Client: A tyrosine on a loop, flanked by leucines and an arginine, stands out at this site on an Aeromonas protein containing an antitoxin Xre/MbcA/ParS-like toxin-binding domain.

The target sequence is: MGEKSPFRVATREELLARGYVLSLAELNLPASPELDEIVSVLQTQRGTVALAVWFQSANGWLGSASPADVVRRVSPGEMSDVLHAARREVAPVEHG

The starting minibinder, 82 residues long, is: SMLIYFFDDPENGREIYIFADSDGDFYVFVDENGRRRFRRWSREDARRLTIEDLRRLLLGLSESELRDMYRIALELIRRANQ

Co-folded model of the target and the binder:
């Protein structure tokens, strides 16, 4: 592997220090039936890391807020918006 | 534990992390002074990852840096699929 690469192995502690988490549990999102439904929709992405990444990423359907930030507001109307965004995430591409 | 490579890119004001998970998905996280961009390739898409995919995502890297990152990405993906 690259003998003079400026790129190095990072630790999980380094990711945490920059605010990245790699599991949904580490996001500490408020539990709710709405969150459970959102997660159920996303499960087709297979795996904990994919869920964590999605929840932490700016989302165009949410006005560039992340789904995690929106979920933390605990607003029923906004939870419906997150569910819609999740459905868009897993929807088949209809017009390529 | 998951192997993560860190790429410090101060000329473009960003820090880049790349890794693959046990499902074989490949990820690029970019931190630009607290603004986070994430790109995920599914297992199938990761197997078809190209250097152009990285160039389009990470504008401003030199050809040498892109080549090095691509080599590392392919090794991460290979390991995840063992």

How do they fit together?

Consultant: The binder's first strand and the loop before it pair with the target backbone at Arg8 and Ala10. Its sheet covers that tyrosine, Tyr20, along with target Leu15, Val49 and Val53. All structures and binding effects here come from computational prediction, with nothing measured.

Client: Binder Phe38, on the fourth strand, rests against target Val53 and Ser57. What does F38T do?

Consultant: Predicted affinity increases, and this variant becomes the working design. Threonine retains only the Val53 contact. The rigid ring may have fitted awkwardly here, and threonine generally suits a strand.

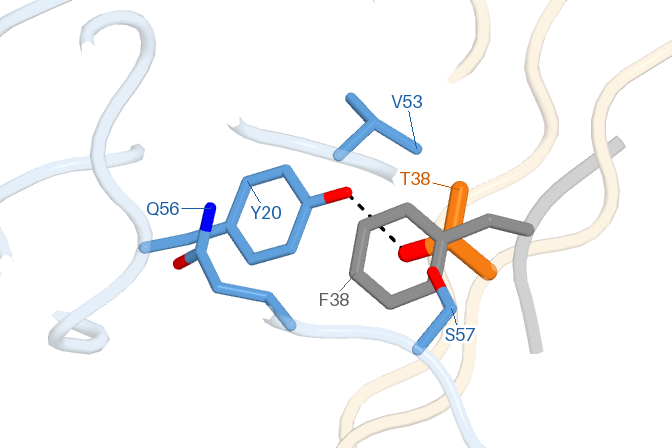
F38T, with the old side chain gray, the new one orange, and target Tyr20, Val53, Gln56 and Ser57 blue. The close-ups each come from a single predicted structure, whose polar contacts are dashed; the text counts only contacts that most of the models share.

Client: What about D23L, where a binder loop aspartate grazes target Gly47?

Consultant: Computed binding holds level, so Asp23 stays. Leucine also just brushes Gly47, probably too exposed to gain from being hydrophobic. A hydrogen bond appears between binder Tyr17 and target Arg18, without evident benefit.

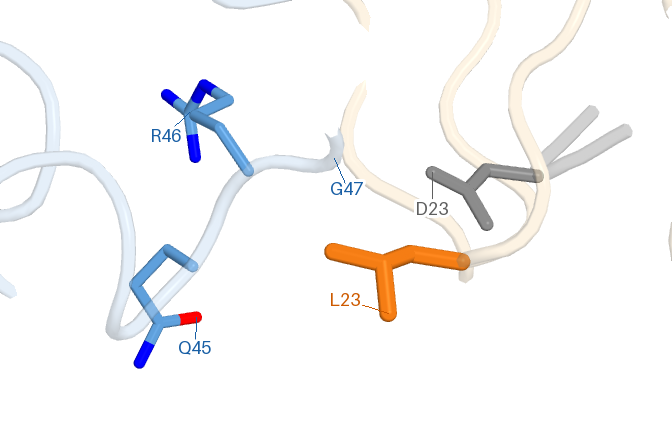
D23L beside target Gln45, Arg46 and Gly47.

Client: Binder Phe29, on the third strand, lies against target Tyr20. How does F29Y fare?

Consultant: Predicted affinity decreases sharply, and Phe29 is retained. The variant has no reliable placement on the target, so its contacts are unknown. The added hydroxyl may be buried among hydrophobic groups without a partner.

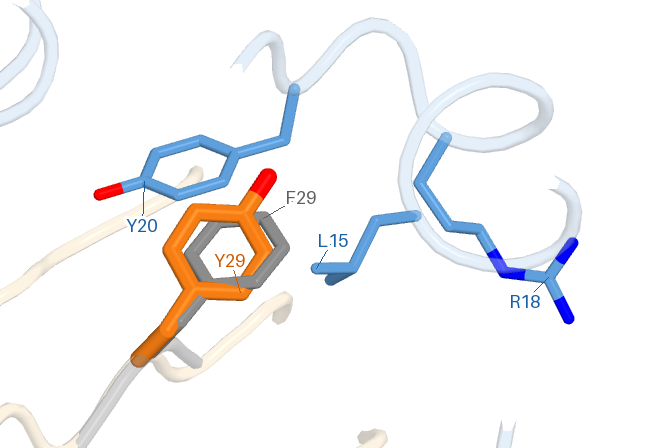
F29Y overlaid on the earlier design's pose, with target Leu15, Arg18 and Tyr20.

Client: And M2L? That methionine, in the binder's opening loop, contacts target Val49.

Consultant: The change is predicted to be harmless, but offers no gain and is left out. Leucine scarcely reaches Val49, suggesting that this contact matters little. The bond from binder Tyr17 to target Arg18 appears here too.

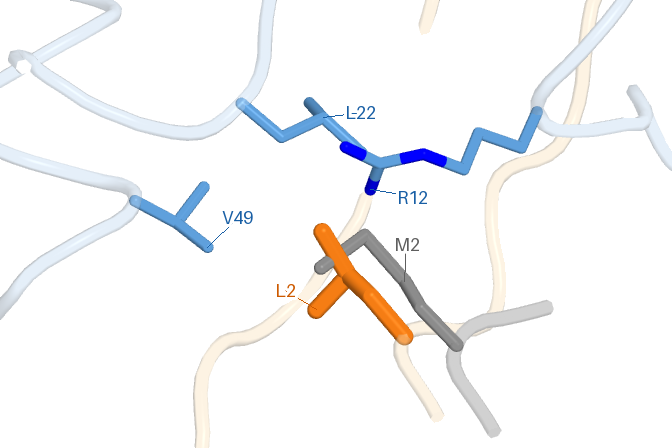
M2L with target Arg12, Leu22 and Val49.

Client: Binder Arg36, on the fourth strand, hydrogen-bonds to the backbone of target Gly19. What happens with R36N?

Consultant: Computed binding goes down steeply, so the arginine stays. No dependable bound arrangement emerges. Asparagine can donate hydrogen bonds too, but is probably too short to reach that loop.

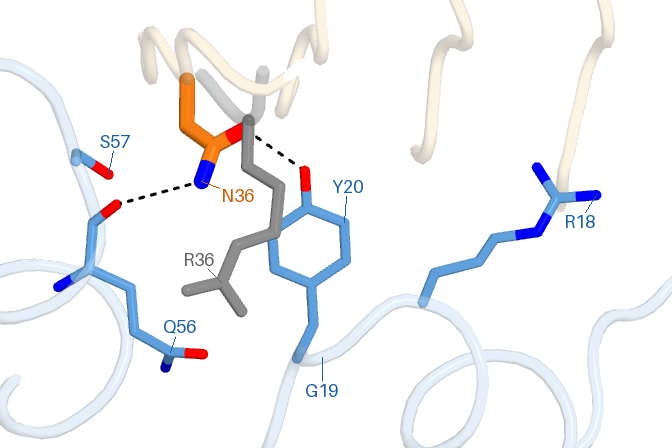
R36N with target Arg18, Gly19 and Tyr20.

Client: E65Q removes a charge from the binder's third helix, where Glu65 skims target Pro6 and Phe7. Does that register?

Consultant: Predicted affinity is essentially unchanged, and the working design stands. Glutamine makes the same faint contacts, so the charge seems unimportant.

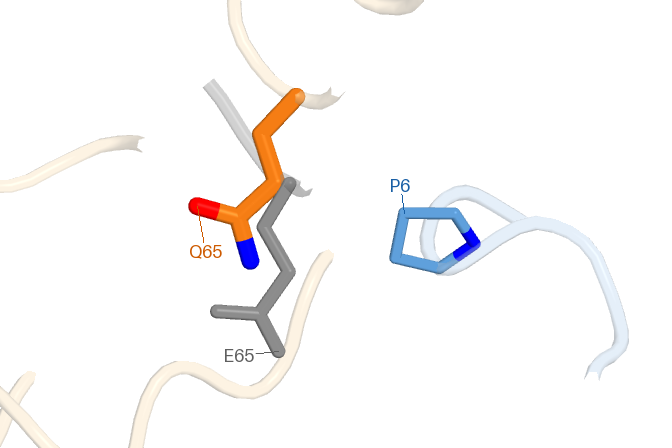
E65Q near target Pro6.

Client: Binder Phe6, on the first strand, touches target Arg8 and pairs with it backbone to backbone. What of F6E?

Consultant: It is predicted to be very harmful and is dropped. The complex cannot be modelled with confidence. A nearby arginine does not guarantee a salt bridge, and the carboxylate may instead be partly buried where the strands meet.

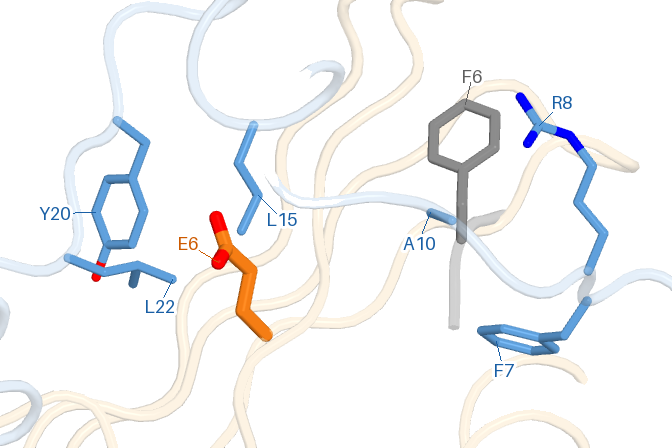
F6E superimposed on the earlier design's pose, with target Arg8, Ala10, Leu15 and Tyr20.

Client: Binder Arg40, on the fourth strand, sits near the like charge of target Arg46 and forms a salt bridge with target Glu89. What does R40E do?

Consultant: Predicted affinity decreases greatly, leaving no trustworthy pose, and Arg40 remains. Reversing the charge could relieve repulsion from Arg46, but it sacrifices arginine's reach and would oppose Glu89, which may cost more.

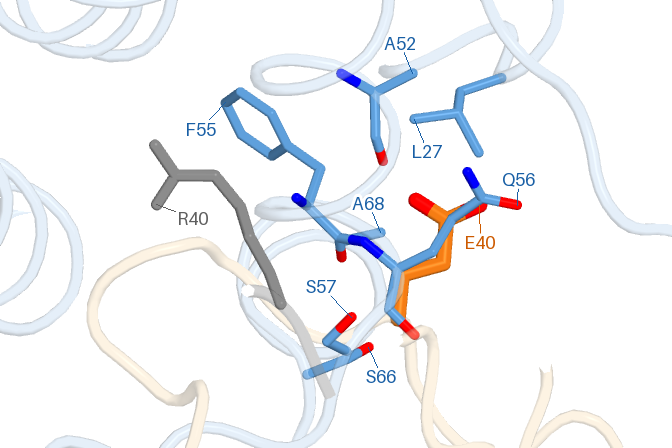
R40E laid onto the earlier design's pose, with target Ala52, Phe55, Gln56 and Ser57.

Client: In the binder's third helix, Asp68 hydrogen-bonds to target Ser5 and touches both Ser5 and Pro6. How about D68N?

Consultant: Computed binding barely moves, so the change is not kept. Asparagine holds only the Pro6 contact, which suggests that the Ser5 bond is dispensable.

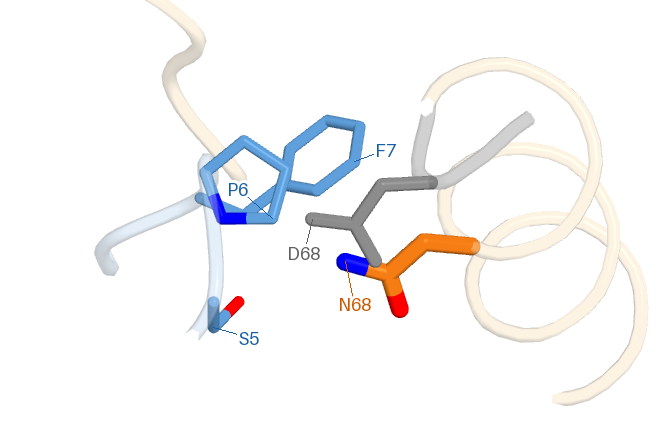
D68N with target Ser5, Pro6 and Phe7.

Client: E65F puts a ring in place of binder Glu65, with its glancing contacts to target Pro6 and Phe7. What follows?

Consultant: Predicted affinity increases substantially, and E65F joins F38T in the working design. Phe65 lies against target Ser5. Binder Asp8 gains a backbone hydrogen bond with target Pro6, and binder Tyr17 now touches and hydrogen-bonds to target Glu14. Binder Phe7, Thr38 and Met69 lose contact with target Pro6, Val53 and Phe7, respectively. Since glutamine made no difference, the ring itself probably matters, perhaps settling the target's N-terminal segment so that the strand pairing extends.

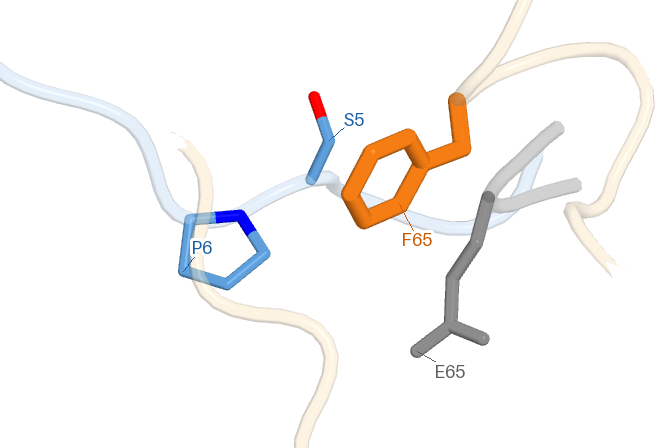
E65F beside target Ser5 and Pro6.

Client: In this design, binder Arg40 leans on target Ala50 and Arg46, still close to the latter's positive charge. What does R40E do here?

Consultant: Computed binding goes down, so Arg40 is kept. Glutamate does form a salt bridge with Arg46, but binder Tyr17 loses its contacts with target Glu14, and the backbone of binder Val30 loses a hydrogen bond to target Tyr20. The new charge pair may shift the binder at the expense of better interactions.

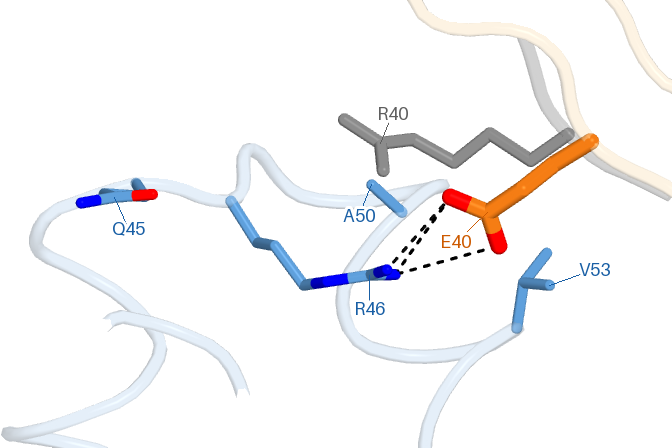
R40E with target Gln45, Arg46, Ala50 and Val53.

Client: Binder Tyr17, on the second strand, contacts target Ala10, Glu14, Leu15 and Tyr20, and hydrogen-bonds to Glu14 and Arg18. What comes of Y17S?

Consultant: It is predicted to be strongly harmful and is discarded. Serine touches and hydrogen-bonds to Tyr20 alone. Binder Phe6 moves against target Arg18 and Tyr20, and binder Arg36 gains a backbone bond with target Ala58. However, binder Leu3, Ile4 and Phe29 lose their packing against target Val9, Ala10 and Leu15, respectively. Removing the ring probably leaves a hollow that this rearrangement fills poorly.

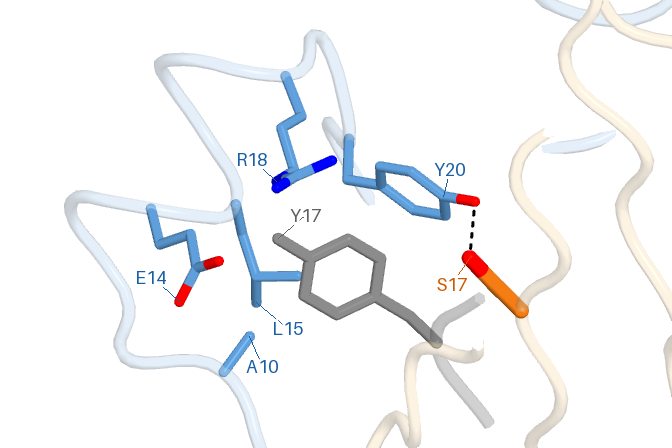
Y17S among target Ala10, Glu14, Leu15, Arg18 and Tyr20.

Client: Binder Thr38 now hydrogen-bonds to target Ser57. What is the effect of T38M?

Consultant: Computed binding goes up, and the working design now carries Met38 with Phe65. Methionine trades the hydrogen bond for packing against target Tyr20, Val53 and Gln56. Its flexible chain plausibly reaches farther than threonine while fitting more easily than the original phenylalanine.

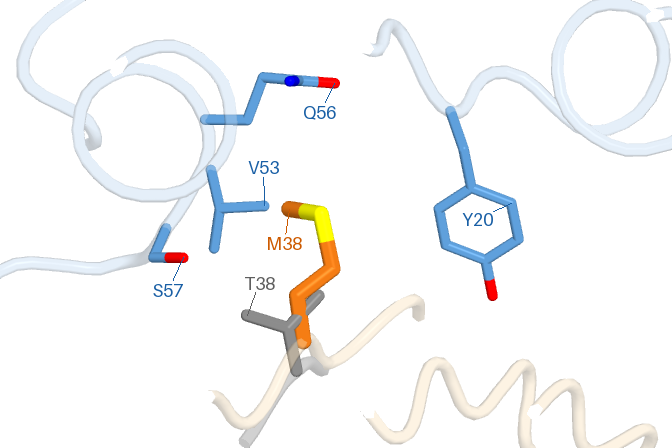
T38M with target Tyr20, Val53, Gln56 and Ser57.

Client: D23E lengthens binder Asp23, which lightly brushes target Gly47 and Thr48. Does length matter there?

Consultant: The change is predicted to be neutral and is not adopted. Glutamate only grazes Gly47. As with leucine, this loop position seems too peripheral to contribute.

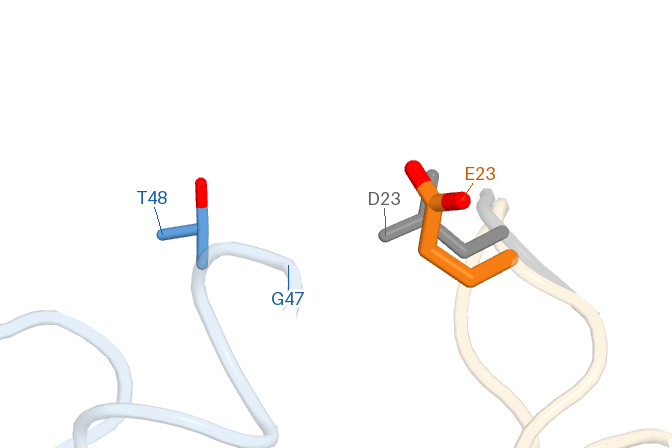
D23E near target Gly47 and Thr48.

Client: And R71H, where an arginine on the binder's third helix just reaches target Phe7?

Consultant: Predicted affinity stays about the same, so Arg71 remains. Histidine has no consistent target contact, and binder Asp68 also comes away from target Phe7. Both contacts appear to be minor.

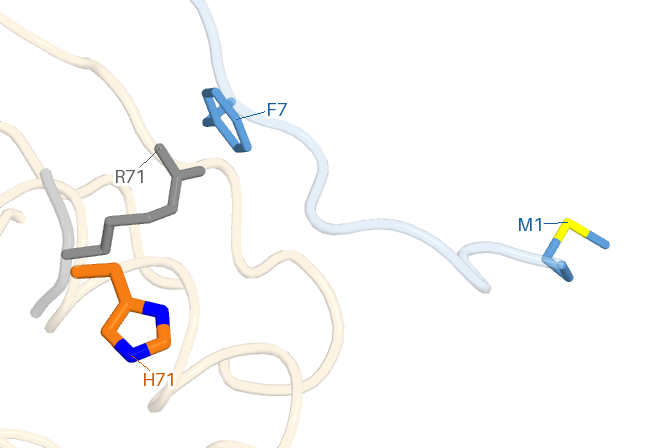
R71H with target Met1 and Phe7.

Client: How does F6N fare, given that binder Phe6 packs and pairs with target Arg8?

Consultant: It is predicted to be harmless, though it is not carried forward. Asparagine preserves both the backbone bond and the packing, while binder Asp68 loses contact with target Phe7. The ring therefore looks unnecessary, and glutamate's charge becomes the likelier problem in F6E, although that change was made in an earlier design.

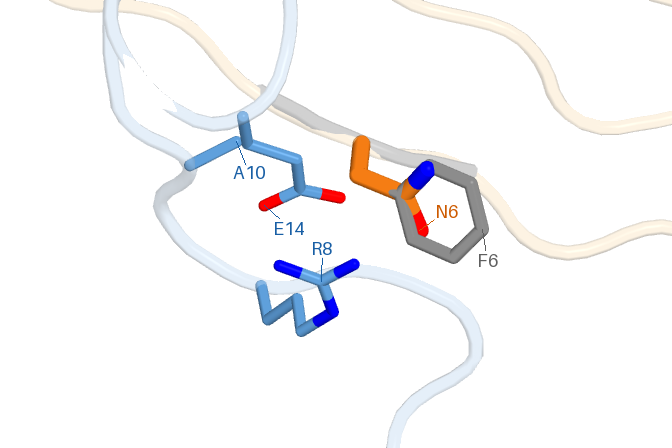
F6N beside target Arg8, Ala10 and Glu14.

Client: Binder Tyr27, on the third strand, covers target Val49, Ala50 and Val53 and hydrogen-bonds to the Ala50 backbone. What about Y27I?

Consultant: Predicted affinity decreases, and the tyrosine stays. Isoleucine still meets both valines but loses Ala50 entirely, and a new contact between binder Phe19 and target Leu22 does not compensate. This helix seems to favor tyrosine's reach and hydroxyl over hydrophobic bulk alone.

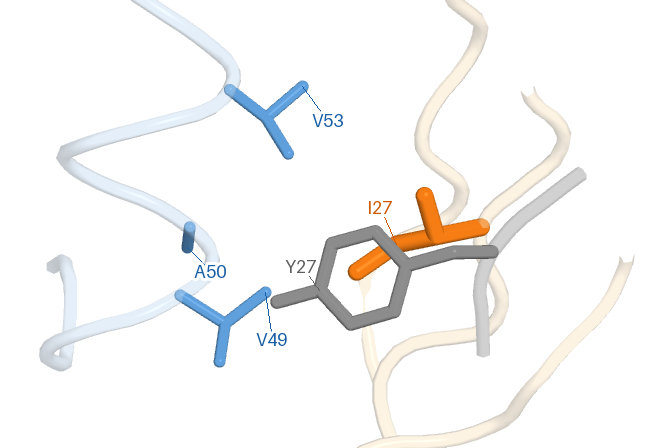
Y27I against target Val49, Ala50 and Val53.

Client: On the same strand, the backbone of binder Val30 hydrogen-bonds to target Tyr20. What does V30F do?

Consultant: Computed binding is much as before, so Val30 is retained. Phenylalanine keeps the same bond, as is reasonable for an interaction made by the main chain.

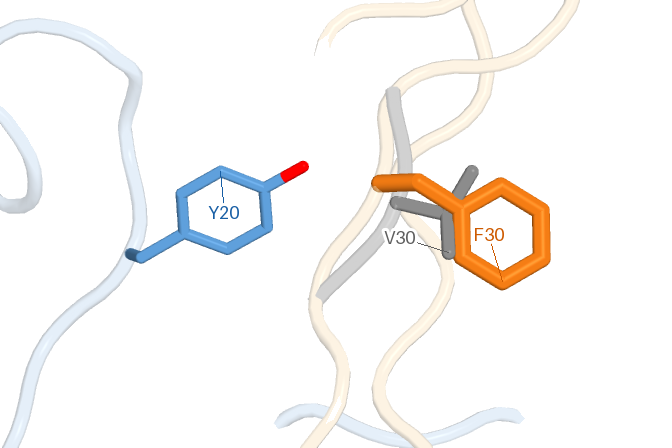
V30F near target Tyr20.

Client: F6H puts a polar ring in place of binder Phe6, the strand partner of target Arg8. How does that compare?

Consultant: There is no clear shift in predicted affinity, and Phe6 stays. Histidine keeps both Arg8 interactions. Binder Glu15 gains packing and binder Asp31 a salt bridge with target Arg18, while binder Asp68 leaves target Phe7. Like asparagine, histidine is mostly uncharged, which may be why it is tolerated.

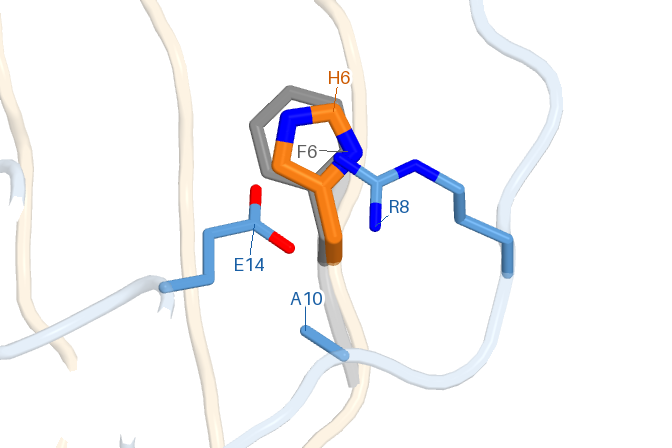
F6H with target Arg8, Ala10 and Glu14.

Client: Which design comes out best overall?

Consultant: It is F38M/E65F relative to the start, with much stronger predicted binding and a confidently modelled interface.

Its sequence is: SMLIYFFDDPENGREIYIFADSDGDFYVFVDENGRRRMRRWSREDARRLTIEDLRRLLLGLSESFLRDMYRIALELIRRANQ

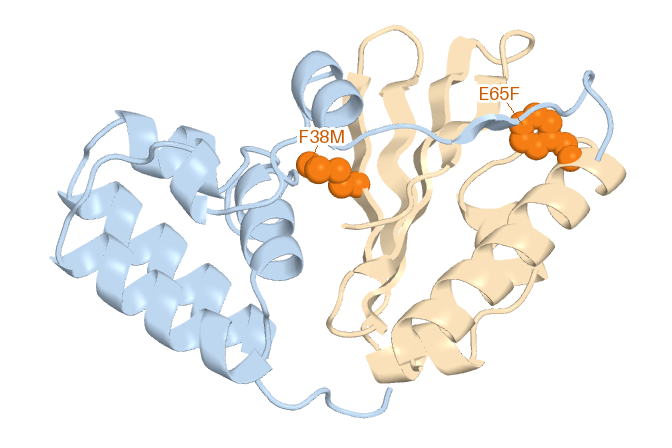
The whole final complex, with the target pale blue, the binder pale orange and the F38M/E65F side chains as orange spheres.

Client: What does this target want from a binder?

Consultant: The predictions favor an edge strand in which binder positions 4, 6 and 8 pair with the backbone of target Ala10, Arg8 and Pro6. Beside it, they favor binder Tyr17 and Phe29 over target Leu15 and Tyr20, and binder Tyr27 reaching the backbone of target Ala50. On the binder's fourth strand, the preferred residues are a long Arg36 by target Gly19, a flexible, hydrophobic Met38 between target Tyr20 and Val53, and Arg40 despite its positive neighbor. Binder Phe65 adds a ring against the target's N-terminal segment.

They argue against shortening binder residues 17, 27 or 36, adding a hydroxyl at 29, or placing glutamate at 6 or 40. The changes at binder positions 2, 23, 30, 68 and 71 leave computed binding about level, as do asparagine and histidine at 6, so those positions appear to offer the most freedom.